# Fitting a minibinder to exposed strands on a TonB domain

An exposed strand edge poses a double chemical problem. Its backbone needs hydrogen-bond partners in the right register, while the side chains around it, some oily and some charged, need neighbours of suitable size and polarity. The TonB C-terminal domain-containing protein from Avrilella dinanensis presented such a site to a 63-residue minibinder.

Target sequence: MKQLFRLMLFFFPLVLSAQETEPIATLPNEDFQKIMRHLQSNYQVPDEVFNDTIKRIDYRVQFLINDEGRITEPEITYKTTECTACEKELMRVLKRTPAVNPLYRDDKKIKVSFIMPFVIRLE

Starting binder: MSDDYFVPIFVDPDAPDGRFLAYAFHRDDLEPGEDPSRLSRERAKELHDAALEKGYFSVAPLQ

Modelled complex:
Amino acid sequence: MKQLFRLMLFFFPLVLSAQETEPIATLPNEDFQKIMRHLQSNYQVPDEVFNDTIKRIDYRVQFLINDEGRITEPEITYKTTECTACEKELMRVLKRTPAVNPLYRDDKKIKVSFIMPFVIRLE
Amino acid sequence: MSDDYFVPIFVDPDAPDGRFLAYAFHRDDLEPGEDPSRLSRERAKELHDAALEKGYFSVAPLQ
Repeated sequence: MKQLFRLMLFFFPLVLSAQETEPIATLPNEDFQKIMRHLQSNYQVPDEVFNDTIKRIDYRVQFLINDEGRITEPEITYKTTECTACEKELMRVLKRTPAVNPLYRDDKKIKVSFIMPFVIRLE
Repeated sequence: MSDDYFVPIFVDPDAPDGRFLAYAFHRDDLEPGEDPSRLSRERAKELHDAALEKGYFSVAPLQ
């Protein structure tokens, strides 16, 4: 009985591995809200982008949350408009984001690459 | 109330350093009955793209 139970537990993870496309965890909403509130409260839209032809700028941002819960390696992987000042400001604010709780898998700290949208609305 | 966003974390089989991959998206893009803790990675990516298109993650001038 115990050997059969151990064998089932051993095979059970293998069956779940065939469905490894499901999430292993989710970032707590309070941690993500901390990041979003920091961005929304500290991002200063550069004056040079204000004109009648640009109504919004879209970015896809990728960054690493390291095993200390800090944002590192911020990068813009998609943009709709070239704006060096906008990008520098985004990098500045991201690098100053307060740490979130470290992330774990199997009781070990992990590193996670996050992909999030960031939109500047110019009206 | 504060659950407007979901950020599922996935194994990334293409990551040579073993890092994981997460996509951020907005709850309003979920279909009725869709469980954000059970999504495929591909579905989470679609939701992320929808959140970008709809502008849920936005800032406006502070001045």

Nothing here was measured; every structure and outcome is a computed prediction. Each round changed the incumbent, meaning the best design so far. Residues belong to the binder unless marked as the target's.

In the starting model, the binder's first strand paired with target I24 and A25, its second with target S113 and I115, and its third with target V119 and R121. Its helix lay against target R60 and P117.

## The N-terminal loop and the helix

Round 1 tried V7->D + L52->F, which left predicted binding inferior to the incumbent's. D7 kept valine's contacts and added a backbone hydrogen bond to target T26, but it placed a charge against target L27, F32 and F114, where shedding water was probably costly. F52 met the same target D58, Y78 and P117 as leucine had, while K54 lost its bond to target R121. Neither change was tested alone.

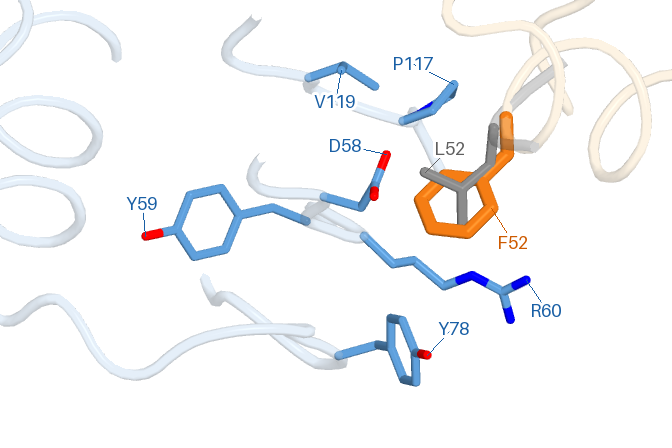
L52->F near target D58, Y78 and P117, with the old side chain gray, the new one orange and target residues blue. Each close-up shows one of several predicted models, with close polar atoms joined by dashes; the text follows the consensus of the predictions, so the two can differ.

In round 2, grafting R19->V + A24->R + L52->Y + F57->Y onto the incumbent greatly loosened its modelled grip. The binder adopted a different pose. Position 19 lost its salt bridge to target E73, position 24 left target F32 and M116 for target F50, and neither tyrosine found a lasting partner. Arginine may have been too large and polar for alanine's hydrophobic niche.

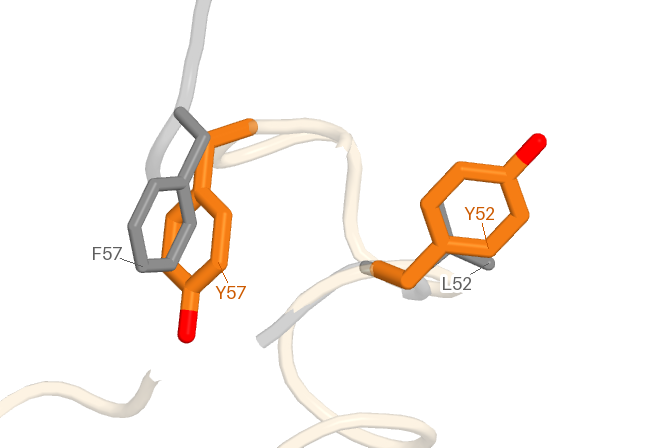
L52->Y + F57->Y, with the old binder laid onto the new pose and no target residue close enough to draw.

Under round 3's V7->Y + F20->W, interaction was predicted to be disfavoured. W20 reproduced phenylalanine's contacts. Y7 reached further, hydrogen-bonding to the backbone of target P28 and N29, but gave up the main-chain pairing with target L27. The ring may have gained its new partners by pulling the loop out of register.

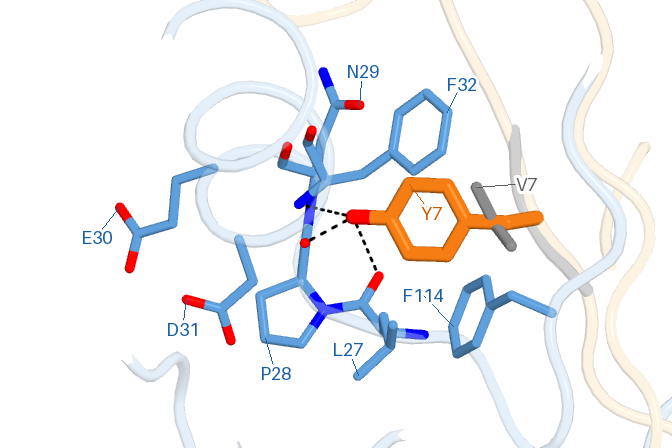
V7->Y beside target L27, P28, N29, F32 and F114.

## The strands and their flanking loops

Round 4's D3->N + L21->V made the binder superior in predicted binding, and both changes were carried forward. Where aspartate had only grazed target N29, asparagine rested against it and formed a hydrogen bond. On the second strand, V21 kept target I115 but let go of target S113, and elsewhere R38 lost its salt bridge to target E22. The new hydrogen bond or valine's preference for strands could explain the gain.

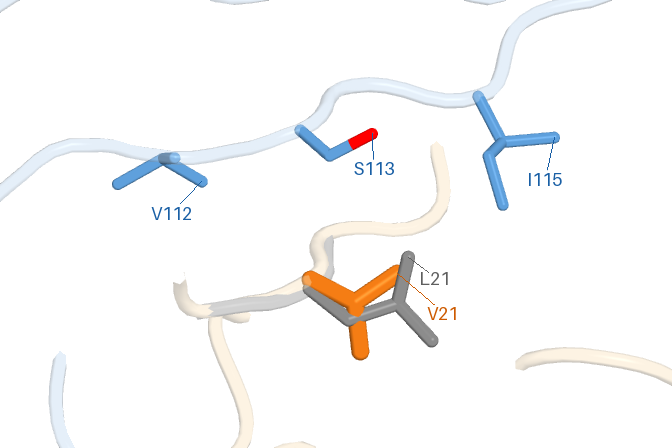
L21->V beside target V112, S113 and I115.

Adding P8->V + S37->L in round 5 was predicted to weaken the hold severely. P8 had rested against target P23, which S37 only brushed, and the variant could not be placed reliably on the target. Proline's rigidity may have helped shape the first strand, but there were no dependable new contacts to check this against.

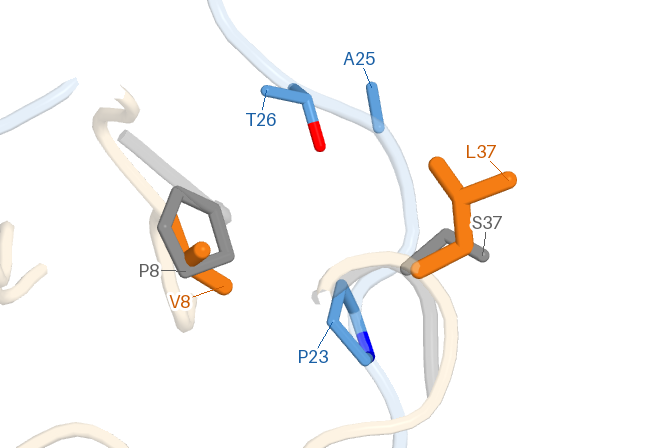
P8->V + S37->L near target P23, A25 and T26, with the variant laid onto the earlier design's pose.

With V59->L + A60->W in round 6, the computed interaction became less favourable. On the third strand, L59 retained the backbone pairing but exchanged target Y43 and F118 for target L39. W60 leaned on target R121, which lost its hydrogen bonds to the backbones of K54 and G55. The extra bulk seemed to disturb an existing fit.

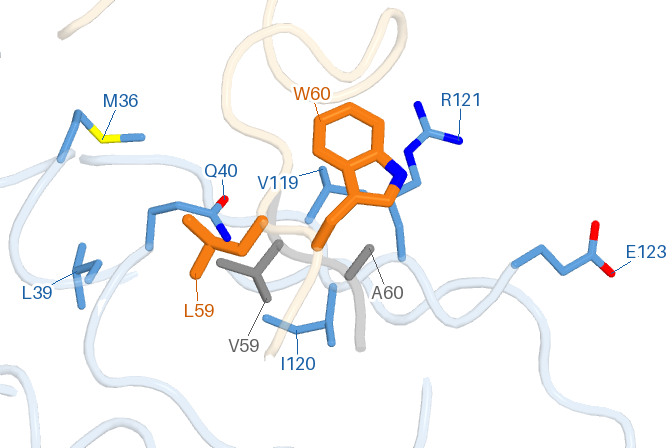
V59->L + A60->W among target L39, Q40, I120 and R121.

Round 7 introduced Y5->A + F10->Y + F20->P + K45->E, which surpassed the incumbent in predicted binding and replaced it. A5 gave up contact with target F32, Y10 stayed against target E22 and P23, and position 45 had no regular partner before or after. P20 kept target I24 and the backbone bond to target S113 while shedding target R105, I110, K111 and V112.

Elsewhere, V11 gained target I24 and A24 gained target F114, although N3 lost its hydrogen bond to target N29. Proline may have stiffened the loop entering the second strand, but the contacts alone did not explain the improvement.

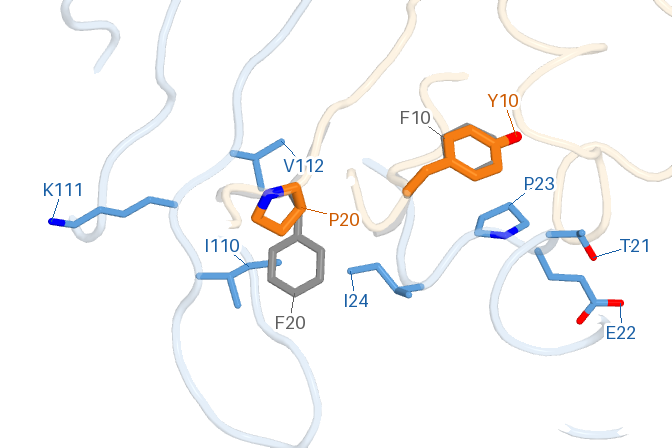
F20->P + F10->Y near target E22, P23, I24 and V112.

In round 8, grafting on I9->V + P61->F sharply loosened the predicted grip. V9, one carbon smaller, preserved the first strand's pairing but no longer reached target T26 or L103. F61 left target F50 and met target Y43 and I120, while V59 lost target Y43 and F57 lost its backbone bond to target V119. Either thinner packing at the first strand or crowding at the third could have been responsible.

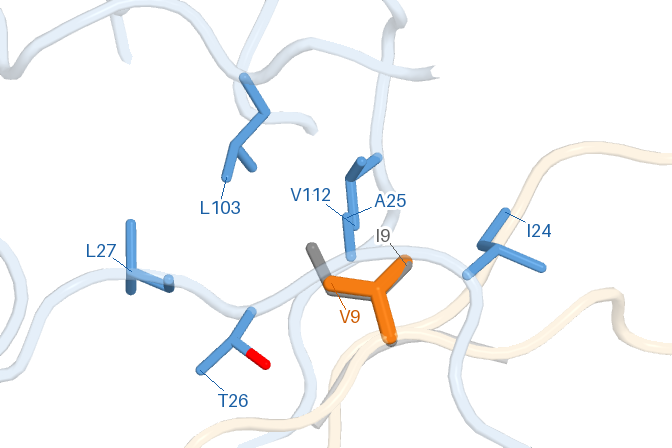
I9->V among target I24, A25, T26, L103 and V112.

## The helix and third strand around target P117

Under round 9's R38->E + L52->I + S58->D + A60->P, binding was expected to be strongly disfavoured. I52 held only target P117, losing target R56, D58 and Y78, while positions 38 and 60 stayed marginal. The binder's new D58 formed a salt bridge with target R121, yet A22 and A24 lost their backbone bonds to target I115. An attractive charge pair apparently could not offset these losses.

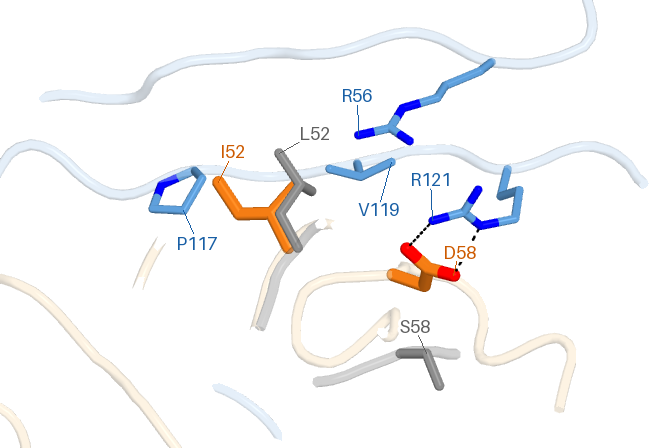
L52->I + S58->D near target R56, P117, V119 and R121, with the old binder laid onto the new pose.

Round 10's L52->Q + F57->L fell short of the incumbent in computed binding. Q52 traded leucine's packing against target D58 and Y78 for hydrogen bonds to target D58 and the backbone of target Y59. L57 retained only target F32, whereas phenylalanine had also reached target M36 and P117 and paired with target V119. The new polar bonds may not have repaid the lost packing.

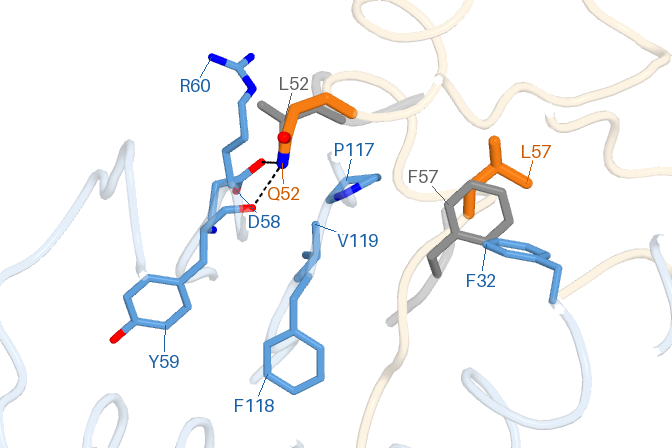
L52->Q + F57->L among target F32, D58, Y59, P117 and V119.

Adding A5->G + A51->L + L52->A + F57->L in round 11 greatly weakened the modelled hold. L51 settled against target P117, but A52 could not reach target D58 or Y78. This time L57 kept phenylalanine's contacts and added target M116, so leucine did not inevitably detach there. G5 remained unengaged, while V7 and I9 lost backbone bonds to target L27 and I24 respectively, perhaps because glycine loosened the preceding loop.

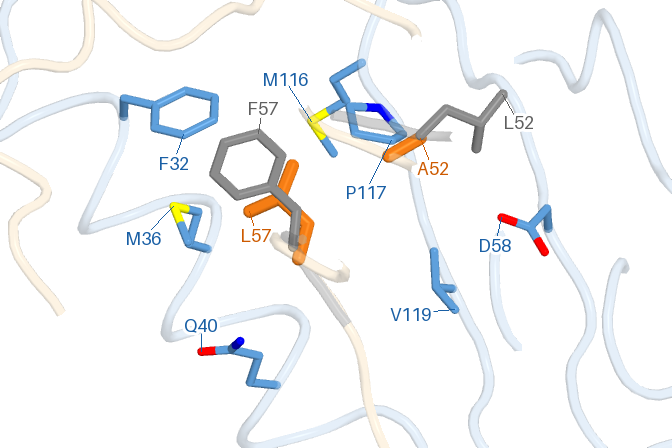
F57->L + L52->A near target F32, M36, D58, M116 and P117.

## The hydrophobic surface from target I24 to F114

With V11->L + K54->Q in round 12, the predicted interaction was essentially unaffected, and the incumbent stayed. L11 kept target I24 and added target R105, and D4 gained a hydrogen bond to target N29. Position 54 bonded to target R121 through its backbone, which probably explains why glutamine could stand in for lysine.

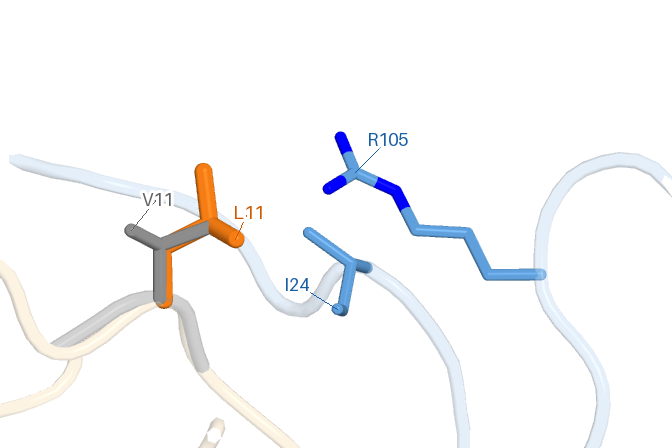
V11->L beside target I24 and R105.

Round 13's V7->P + Y23->D made the binder far inferior in predicted binding. Proline, which has no amide hydrogen to donate, lost valine's pairing with target L27 along with its contacts to target F32 and F114. On the second strand, D23 scarcely reached target I115, against which the tyrosine had lain. Both changes removed hydrophobic contact, so either could have mattered.

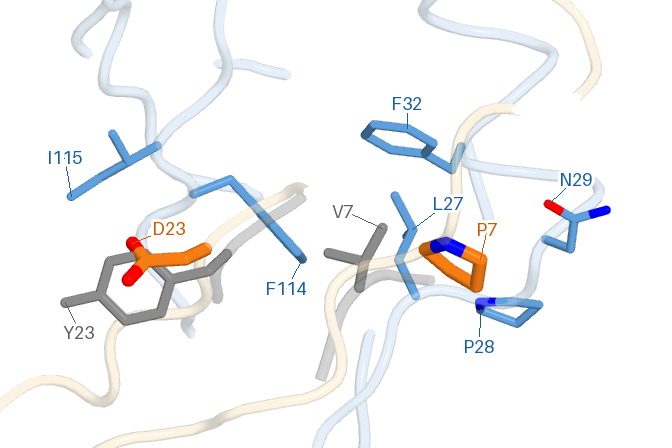
V7->P + Y23->D near target L27, F32, F114 and I115.

Grafting on V7->I + S37->E in round 14 left the modelled grip about the same, and neither change was kept. I7 preserved the backbone bond to target L27 and the packing against target F32 and F114, while E37 stayed at the fringe. Isoleucine, hydrophobic and beta-branched like valine, appeared to be an acceptable substitute.

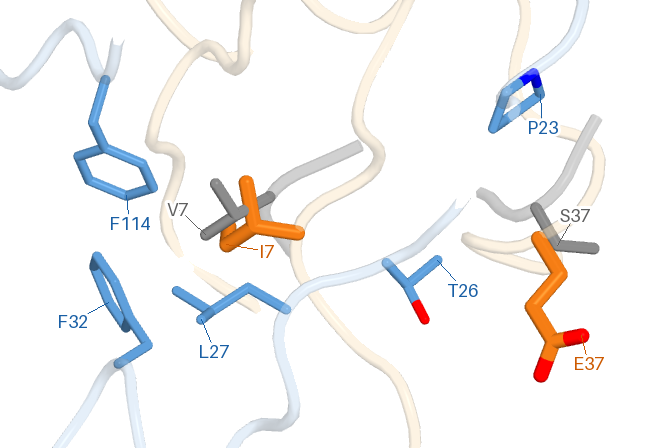
V7->I + S37->E near target P23, T26, L27, F32 and F114.

Under round 15's A22->I + R38->K, interaction was predicted to be heavily disfavoured. I22 kept its strand pairing and its contact with target F114, and added target L27 and V112. However, V7 lost target F114 and R19 lost its salt bridge to target E73. Since K38 gave up only a glancing contact with target P23, crowding by isoleucine was the more plausible cause.

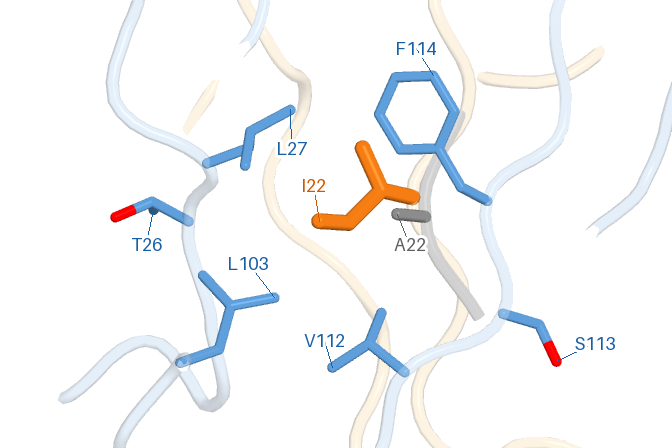
A22->I among target L27, V112, S113 and F114.

Round 16's A24->F + L62->F was on par with the incumbent in computed binding and was not retained. F24 kept alanine's contacts and extended to target F63 and P117, while position 62 remained off the interface. There seemed to be room for a ring at position 24, though the pair brought no net benefit.

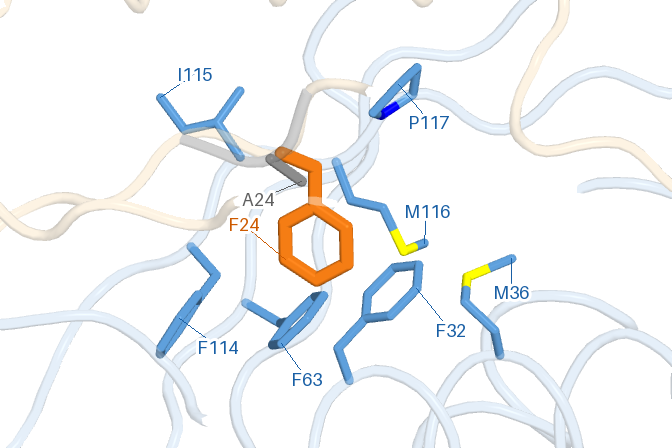
A24->F among target F32, F63, F114, M116 and P117.

In round 17, adding V7->L + P20->V + P36->V + A60->W greatly slackened the predicted grip. L7 lost target L27, F32 and F114, which suggested that valine's shape mattered as well as its oiliness. V20 swapped target I24 for target V112, V36 made no lasting contact, and W60 lay against target R121 and E123. I9 and A24 also lost hydrophobic partners, so the disturbance spread beyond the changed positions.

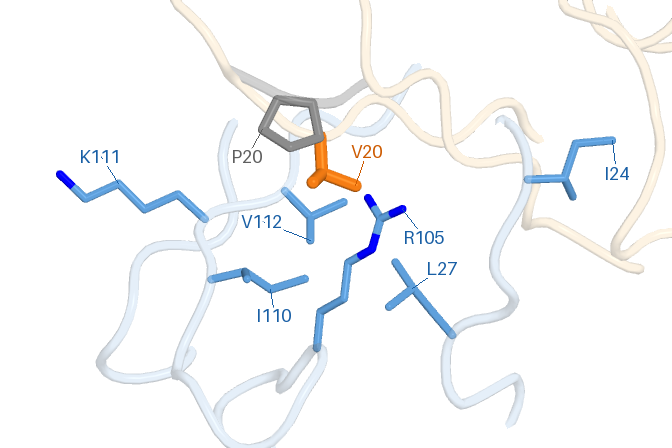
P20->V near target I24, R105, I110 and V112.

## The helix beside target R60

With V11->P + H48->L in round 18, interaction was predicted to be favoured, and the variant became the incumbent. P11 stayed against target I24. L48 gave up histidine's hydrogen bond to target R60 and its contact with target M116, but still nestled against target R60, I115 and P117. E45, carried since round 7, now formed a salt bridge with target R60, while I9 lost target L103. Leucine may have suited the nonpolar patch and freed the arginine for glutamate, or proline may have steadied its loop.

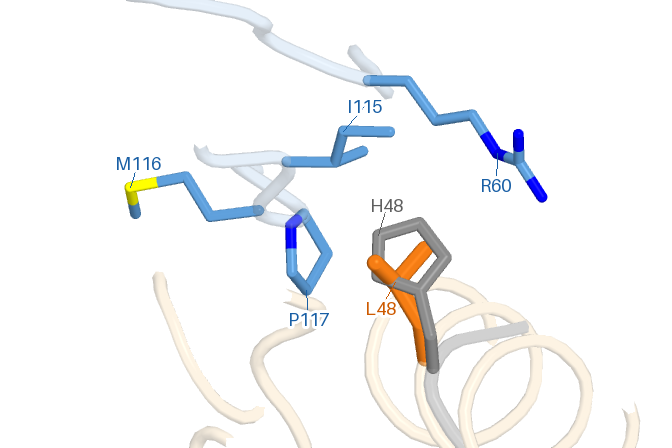
H48->L among target R60, I115, M116 and P117.

## The interface as a whole

The round 18 design was the best overall, with far better predicted binding than the start. It carried D3->N + Y5->A + F10->Y + V11->P + F20->P + L21->V + K45->E + H48->L.

Final binder: MSNDAFVPIYPDPDAPDGRPVAYAFHRDDLEPGEDPSRLSRERAEELLDAALEKGYFSVAPLQ

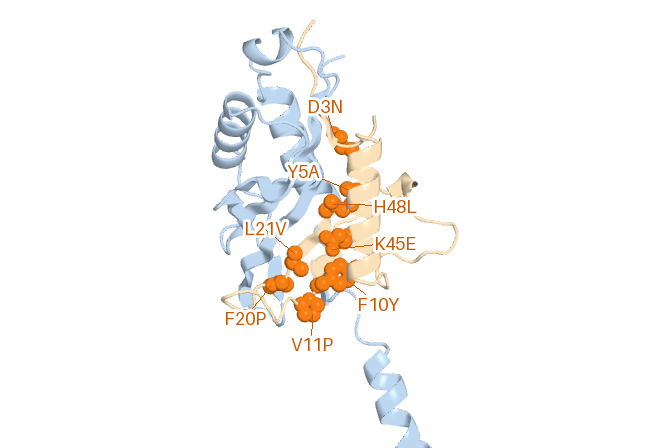
The final complex, with the target pale blue, the binder pale orange and side chains that differ from the start as orange spheres.

The predictions favoured a binder that preserved backbone pairing through positions 7, 9, 20, 22, 24, 57 and 59. Around that framework, they preferred valine or isoleucine at 7, isoleucine at 9, alanine at 22, phenylalanine at 57 and valine at 59, with alanine or phenylalanine accepted at 24. On the helix they favoured leucines at 48 and 52 over target P117, and acidic residues at 45 and 49 beside target R60. Proline suited loop positions 11 and 20.

Because changes always came in groups, these preferences remain inferences. The predictions argued against charge, proline or a differently shaped hydrophobe at 7, against extra bulk at 22 or 59 to 61, and against gaining side-chain contacts at the expense of strand pairing.